Q: The target is a phosphoribosyltransferase domain-containing protein from Chloroflexota.

Target sequence: MRQEVLTWDDVDRLIGSLLPQFRGVFEAMIMITRGGIVPGGILSEALDIKHALTAAVDFPASEVTAAKLMALPEFLQFPEDRLLTGRRTLVVDDVWGSGRTITAVKSRVEAAGGLPELCVLHYNPSRTMFTKAWPTYYAAITDARIVYPWEIDRGGPEGVPAGAPQTN

Starting minibinder sequence: SIIKEILKGLLKTIQEFAKENDSPEFQDAIKKLKYLIKTPVTKSELKELIELLRKANPIFNYMALTFENFLD

Co-folded model of the target and the binder:
Amino acid sequence: MRQEVLTWDDVDRLIGSLLPQFRGVFEAMIMITRGGIVPGGILSEALDIKHALTAAVDFPASEVTAAKLMALPEFLQFPEDRLLTGRRTLVVDDVWGSGRTITAVKSRVEAAGGLPELCVLHYNPSRTMFTKAWPTYYAAITDARIVYPWEIDRGGPEGVPAGAPQTN
Amino acid sequence: SIIKEILKGLLKTIQEFAKENDSPEFQDAIKKLKYLIKTPVTKSELKELIELLRKANPIFNYMALTFENFLD
Repeated sequence: MRQEVLTWDDVDRLIGSLLPQFRGVFEAMIMITRGGIVPGGILSEALDIKHALTAAVDFPASEVTAAKLMALPEFLQFPEDRLLTGRRTLVVDDVWGSGRTITAVKSRVEAAGGLPELCVLHYNPSRTMFTKAWPTYYAAITDARIVYPWEIDRGGPEGVPAGAPQTN
Repeated sequence: SIIKEILKGLLKTIQEFAKENDSPEFQDAIKKLKYLIKTPVTKSELKELIELLRKANPIFNYMALTFENFLD
């Protein structure tokens, strides 16, 4: 699969394309760790979202099979329901690849009585597992593996990115 | 078949979830899943399963989206 290596200027342009898409006030944000932390941090400041929260999600199987698509992920960390109930919540990740992580978080926010809207930097419609779900907001469409500037290996002898496989 | 593997995975997940969160809605979903695992799956039966999942708990909306792929 082709890689597309981004600079911080590229990230700034992606954020700049997202900001005019938002309408109204978000009462909370959930940054999906790890990929959502940097874009979520930037967006939480730009949108003045005080309740910036995190979710850590684990799908134990590295390989997606038909049966394992129906496994609930393990939420290693997730906000208490009372922080989400009745609140318009922006859920942020870096990429919608399969979409399974961010849609599982969406459903968990709904179970808490929250009102989630989904935001990513990149949407990959060639990899999505859903025909009837997509991100509410996205900056760009891609068919590549994206390497963000925060993923660059700073300690490796060749400078090759050390990031985990994109499974989101 | 692929749909049967998906239904078996979902049954396992719902049964585990129901151990702590059981309800009549979960028992209805379990009954429907056991039936669909053993019989041909029709579009009508799949629509009923989707509605049972949505009623049982919104945490399963993610899985309901997977089944909607098979209604097209």

A: The structures and binding effects discussed here are all computed, not measured, and may be mistaken.

Q: Binder Thr66, in helix 4, rests against the target's Met70. What does Thr66 to Leu do?

A: Predicted affinity rises, and this design becomes the incumbent, the best so far and the base for further changes. Leucine keeps the Met70 contact and also reaches target Leu69 and Phe130. A larger, nonpolar side chain probably suits this hydrophobic patch better than a short, polar one.

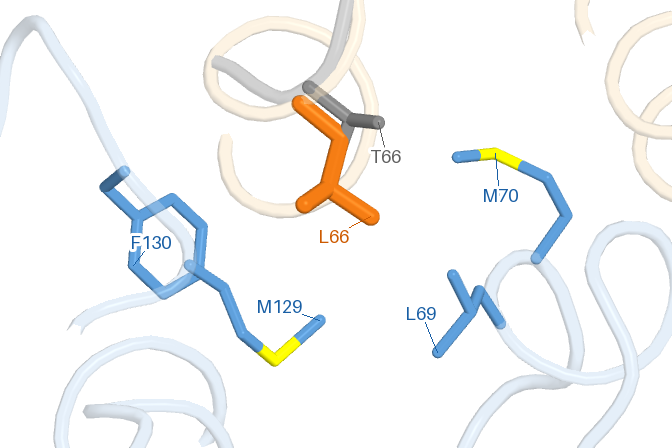
Thr66 to Leu, with the old side chain in gray, the new one in orange, and target Leu69, Met70, Met129 and Phe130 in blue. Dashes in these pictures mark polar contacts in a single prediction; the description keeps to bonds found in a majority of the models.

Q: What about Gly9 to Asp together with Ile59 to Glu? The glycine, in helix 1, only grazes target Ala67 and Met70, while the isoleucine, in a loop, lies against target Arg108.

A: Predicted affinity falls, so the incumbent stays. Asp9 meets target Val64 and hydrogen-bonds to target Thr65, and Glu59 touches target Arg108 and Ala111. However, binder Ile6 leaves target Ala66, and binder Thr13 and Tyr62 lose hydrogen bonds to the target's Met70 backbone and Arg100, respectively. Those losses may outweigh the gains, though neither change can be blamed alone.

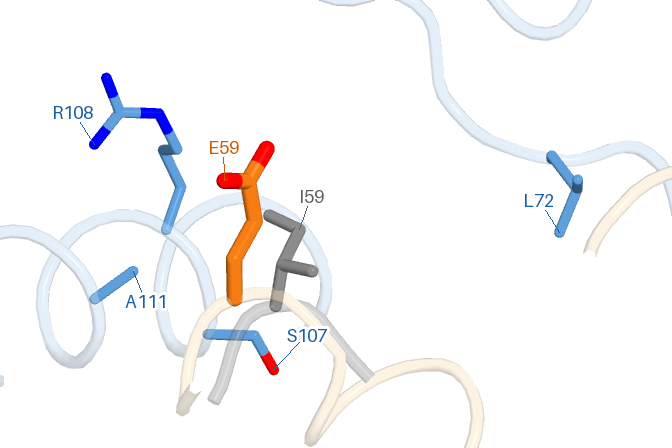
Ile59 to Glu, beside target Leu72, Ser107, Arg108 and Ala111.

Q: Binder Leu10, in helix 1, contacts target Met70. How does Leu10 to Val fare?

A: Predicted affinity is about the same, and leucine is retained. Valine has no steady contact with the target, and binder Thr13 loses its hydrogen bond. This suggests that the reach of Leu10 contributes little.

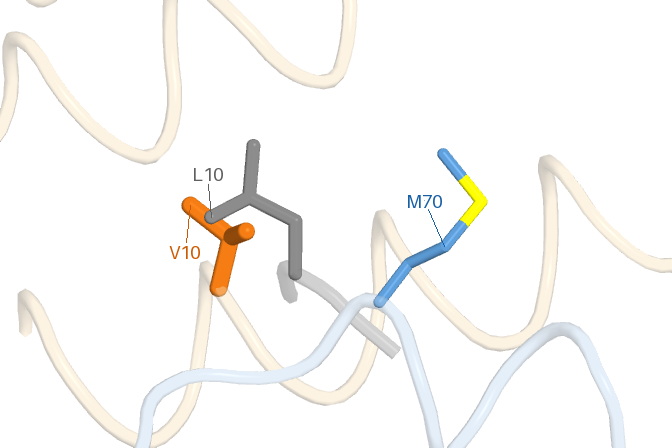
Leu10 to Val, with target Met70.

Q: Consider Thr13 to Asn with Tyr62 to Phe. Thr13, in helix 1, bonds to the target's Met70 backbone and touches its Leu72. Tyr62, in helix 4, hydrogen-bonds to the target's Leu69 backbone and Arg100, and sits against its Arg100, Thr103, Ala104 and Phe130.

A: The modelled interface deteriorates, and both changes are dropped. Asn13 keeps only the Leu72 contact. Phe62 retains the ring's packing and a backbone bond to target Ser107, and adds target Pro73, but has no hydroxyl for side-chain hydrogen bonds. Binder Ile6, Leu10 and Met63 also lose contacts. The missing bonds are a plausible cause, but the two changes cannot be separated.

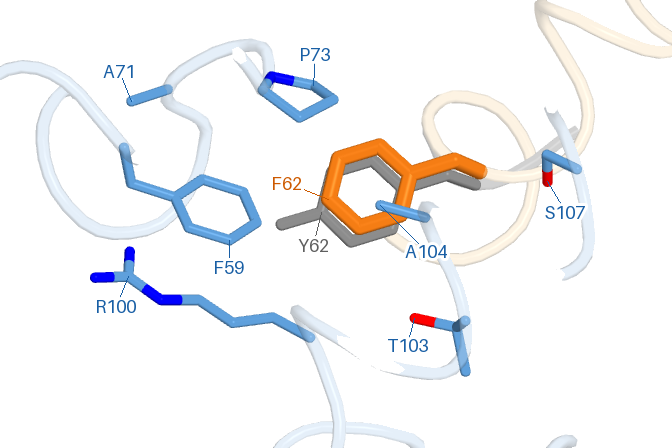
Tyr62 to Phe, with target residues including Pro73, Arg100, Thr103, Ala104 and Ser107.

Q: The binder's loop residue Pro58 lies against target Glu110 and Ala111. What follows from Pro58 to Asp?

A: It is expected to reduce affinity and is not kept. Aspartate touches the same residues, while binder Ile6, Leu10 and Thr13 each lose an interaction. The loop may need proline's rigidity, and a negative charge beside Glu110 could add to the cost.

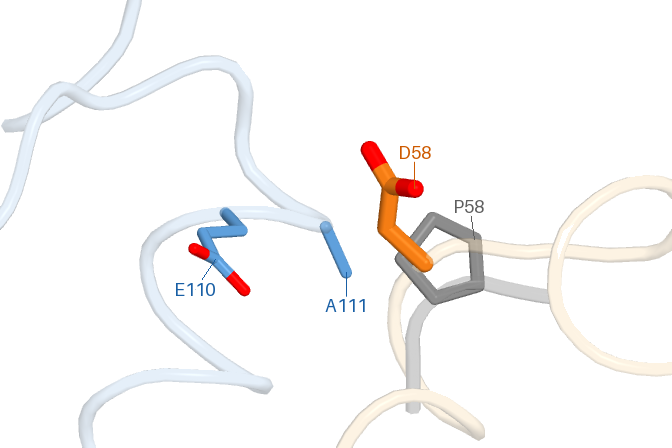
Pro58 to Asp, next to target Glu110 and Ala111.

Q: Binder Met63, in helix 4, touches target Met70 and Leu72. What happens with Met63 to Asp?

A: Predicted affinity holds roughly level, so the incumbent stands. Aspartate only brushes Leu72 and helix 1 loses contacts, while binder Tyr62 picks up target Pro73. The methionine's packing seems dispensable.

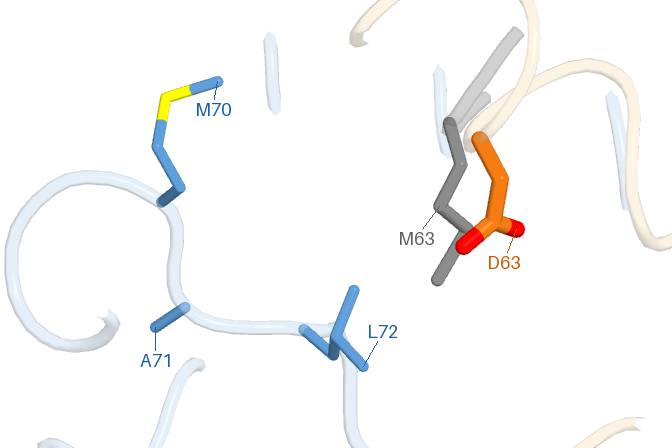
Met63 to Asp, with target Met70, Ala71 and Leu72.

Q: And Met63 to Lys, at that same spot against target Met70 and Leu72?

A: Predicted affinity decreases, and methionine stays. Lysine keeps both contacts and binder Thr13 gains packing against Met70, but binder Tyr62 parts from target Arg100 and Phe130. Since aspartate is tolerated, the trouble may be a long, positively charged side chain disturbing its neighbour.

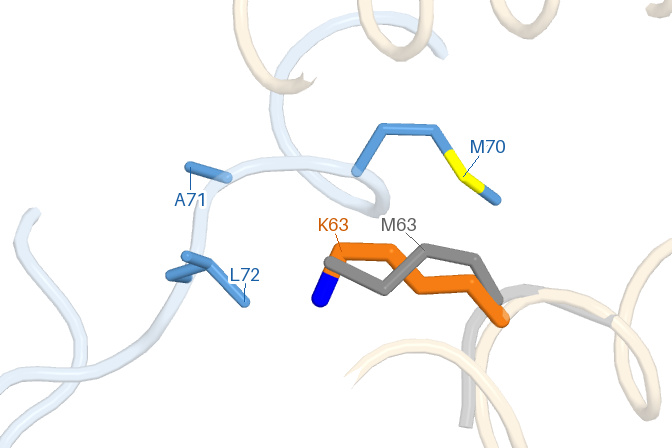
Met63 to Lys, with target Met70, Ala71 and Leu72.

Q: What does Tyr62 to Lys do? It replaces the ring that sits among target Arg100, Thr103, Ala104 and Phe130.

A: Predicted affinity falls sharply, and the change is discarded. The binder can no longer be placed on the target with confidence, so its contacts are unknown. A flexible, charged chain probably cannot fill the space as an aromatic ring does.

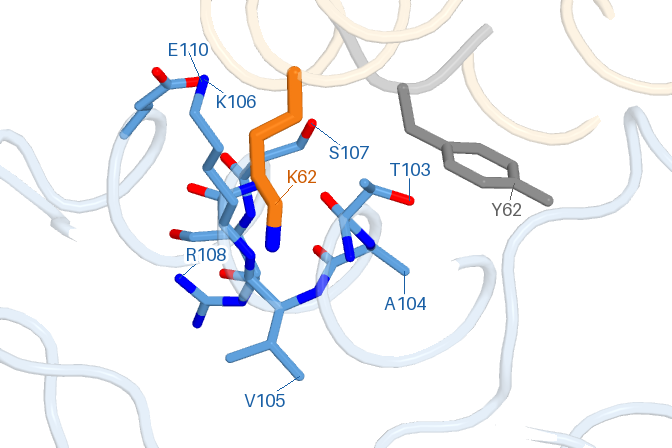
Tyr62 to Lys, laid onto the incumbent's pose near target Thr103, Ala104 and Ser107.

Q: Binder Thr39 is in a loop and makes no lasting contact with the target. What about Thr39 to Ser?

A: The modelled interface is essentially unchanged, and the incumbent remains. Serine makes no steady contact either, as expected for a conservative change away from the interface.

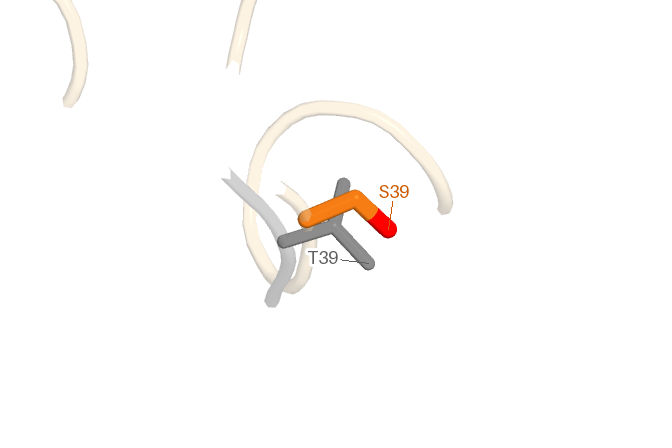
Thr39 to Ser, with no target residue close enough to draw.

Q: How about Glu5 to Arg plus Asn57 to Tyr? Glu5, in helix 1, skims target Ala66 and Ala67, and Asn57, in a loop, just reaches target Ala111.

A: The pair is expected to reduce affinity greatly and is left behind. Arg5 grazes target Met70, and Tyr57 settles against Ala111. Binder Tyr62 gains target Pro73 but loses its bond to target Arg100, while binder Leu10 and Thr13 lose their links to Met70. Either change might shift the binder, but the contacts do not explain so large a drop.

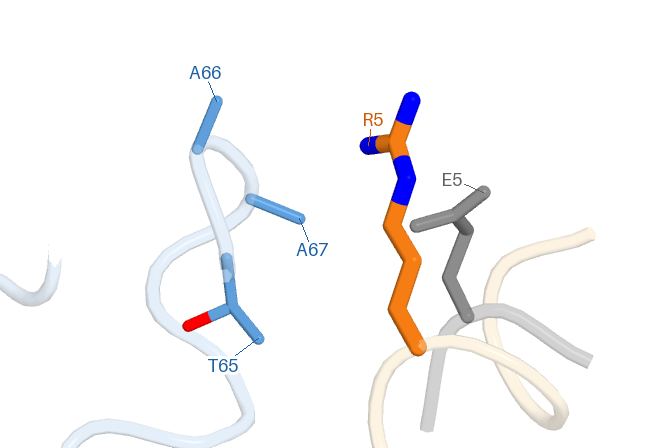
Glu5 to Arg, near target Thr65, Ala66 and Ala67.

Q: Binder Ile59 leans on target Arg108. What is the effect of Ile59 to Tyr?

A: Predicted affinity decreases, so isoleucine stays. Tyrosine spreads across target Leu72, Phe75, Ser107 and Arg108, and binder Tyr62 gains the target's Phe59. These added contacts do not account for the result; perhaps the bulky ring strains the loop.

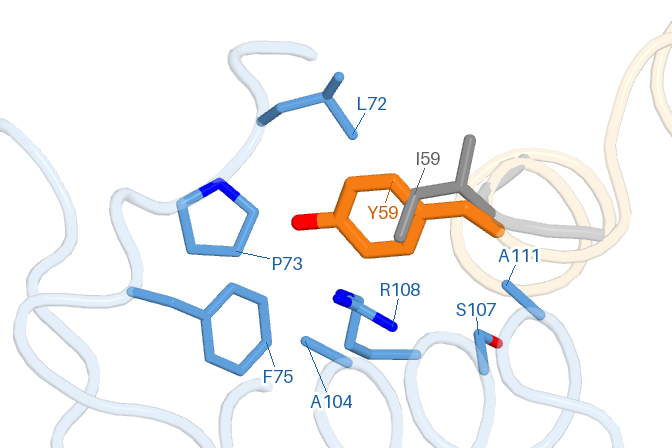
Ile59 to Tyr, with target residues including Leu72, Phe75, Ser107 and Arg108.

Q: Binder Leu66 contacts target Leu69, Met70 and Phe130. How does Leu66 to Ala compare?

A: The modelled interface deteriorates, and leucine is retained. Alanine scarcely reaches Met70 and Phe130. Together with the threonine comparison, this suggests that the position needs enough nonpolar bulk to cover the patch.

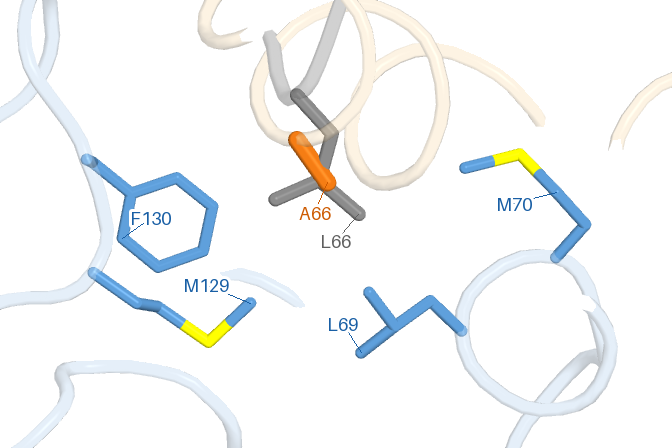
Leu66 to Ala, with target Leu69, Met70, Met129 and Phe130.

Q: Binder Ile6, in helix 1, sits against target Ala66 and Met70. What does Ile6 to Met do?

A: Predicted affinity increases greatly, making this design, with Met6 and Leu66, the incumbent. Methionine touches the same residues, so new partners do not explain the gain. Its flexible, unbranched chain may fit them more snugly, and it generally suits a helix better than isoleucine.

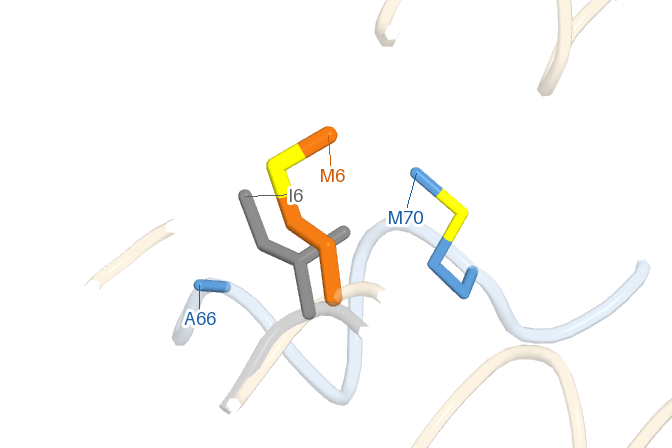
Ile6 to Met, beside target Ala66 and Met70.

Q: In this incumbent, binder Leu66 touches target Met70, Met129 and Phe130. What about Leu66 to Tyr?

A: There is little difference in predicted affinity, so leucine remains. Tyrosine keeps those contacts and adds target Leu69. Among other shifts, binder Tyr62 trades its bonds to target Leu69 and Arg100 for one to the target's Ala71 backbone. The patch apparently accepts a ring, but leucine is already large enough.

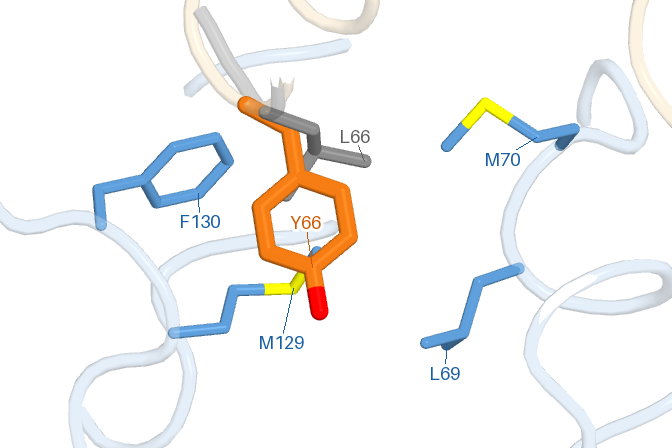
Leu66 to Tyr, with target Leu69, Met70, Met129 and Phe130.

Q: What comes of Leu10 to Ala with Tyr62 to Trp? Leu10 touches target Met70, while Tyr62 bonds to target Leu69 and Arg100 and lies against target Thr103, Ala104 and Phe130.

A: The modelled interface improves, and both changes enter the incumbent. Ala10 hardly reaches Met70. Trp62 covers target Met70, Ala71, Leu72, Thr103 and Ala104, keeping the backbone bond to target Ser107, while binder Ile59 and Met63 give up Leu72. The broader ring plausibly makes up for tyrosine's lost hydrogen bonds, though neither change is tested alone.

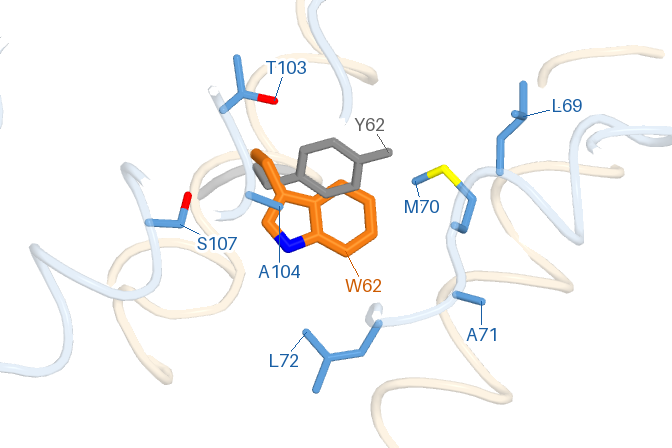
Tyr62 to Trp, with target residues including Met70, Ala71, Leu72, Thr103, Ala104 and Ser107.

Q: And Trp62 to Lys with Asn69 to Gln? Trp62 has the contacts just described, and Asn69, in helix 4, hydrogen-bonds to the target's Met129 backbone and to the backbone and side chain of its Thr131.

A: Predicted affinity falls steeply, and neither change is kept. No reliable bound arrangement emerges. Lysine at position 62 does the same when it replaces tyrosine, so losing the ring is the likely cause, and the effect of Gln69 stays unknown.

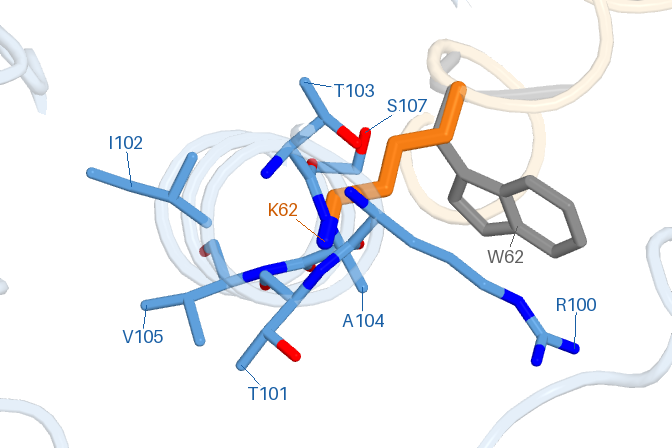
Trp62 to Lys, laid onto the incumbent's pose near target Arg100, Thr103, Ala104 and Ser107.

Q: Binder Leu65, in helix 4, meets target Phe130 and Ala133. How does Leu65 to Asp fare?

A: Predicted affinity barely moves, and the incumbent stands. Aspartate keeps Phe130 and loses Ala133. The position may be exposed enough to water to tolerate a charge.

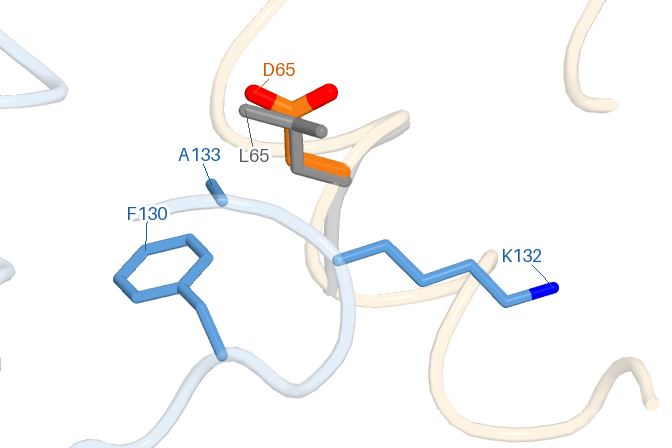
Leu65 to Asp, with target Phe130, Lys132 and Ala133.

Q: What does Pro58 to Val do, where the proline rests on target Glu110 and Ala111?

A: It is expected to reduce affinity, so proline stays. Valine keeps both contacts, while binder Ala10 gains target Met70 and binder Trp62 gains target Pro73. Since a charged and a nonpolar replacement both fall short, proline's control of the loop's shape is the likelier explanation.

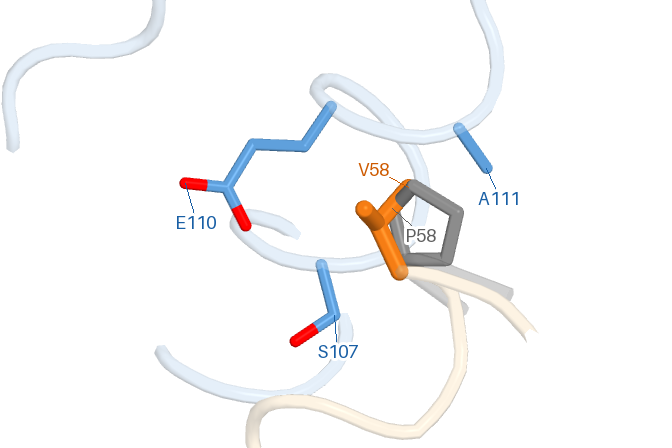
Pro58 to Val, beside target Ser107, Glu110 and Ala111.

Q: Which design ranks highest overall?

A: The one carrying Ile6 to Met, Leu10 to Ala, Tyr62 to Trp and Thr66 to Leu. Its predicted affinity is far above that of the start, and its interface is modelled with confidence.

Final sequence: SIIKEMLKGALKTIQEFAKENDSPEFQDAIKKLKYLIKTPVTKSELKELIELLRKANPIFNWMALLFENFLD

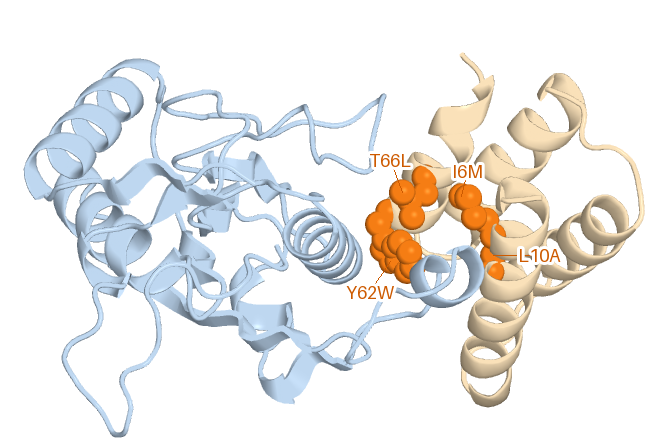
The whole final complex, with the target in pale blue, the binder in pale orange and the side chains that differ from the start as orange spheres.

Q: What does this target want from a binder?

A: The predictions favor nonpolar packing around the target's Met70, Leu72 and Phe130, supplied mainly by binder helices 1 and 4. On the binder, that means methionine at 6, a large side chain such as leucine or tyrosine at 66, and an aromatic ring at 62, where tryptophan ranks highest in combination with Ala10. They also favor keeping Pro58 and Ile59 in the loop. Binder Thr13, Asn61 and Asn69 provide hydrogen bonds, to target Met70, Glu110 and the Met129 to Thr131 loop respectively, although none is changed alone. Binder positions 10 and 65 appear more forgiving.

The predictions disfavor lysine at 62 above all, and also lysine at 63, a small residue at 66, tyrosine at 59, and aspartate or valine at 58. A side chain that touches more target residues does not necessarily raise predicted affinity, so fit seems to matter more than reach.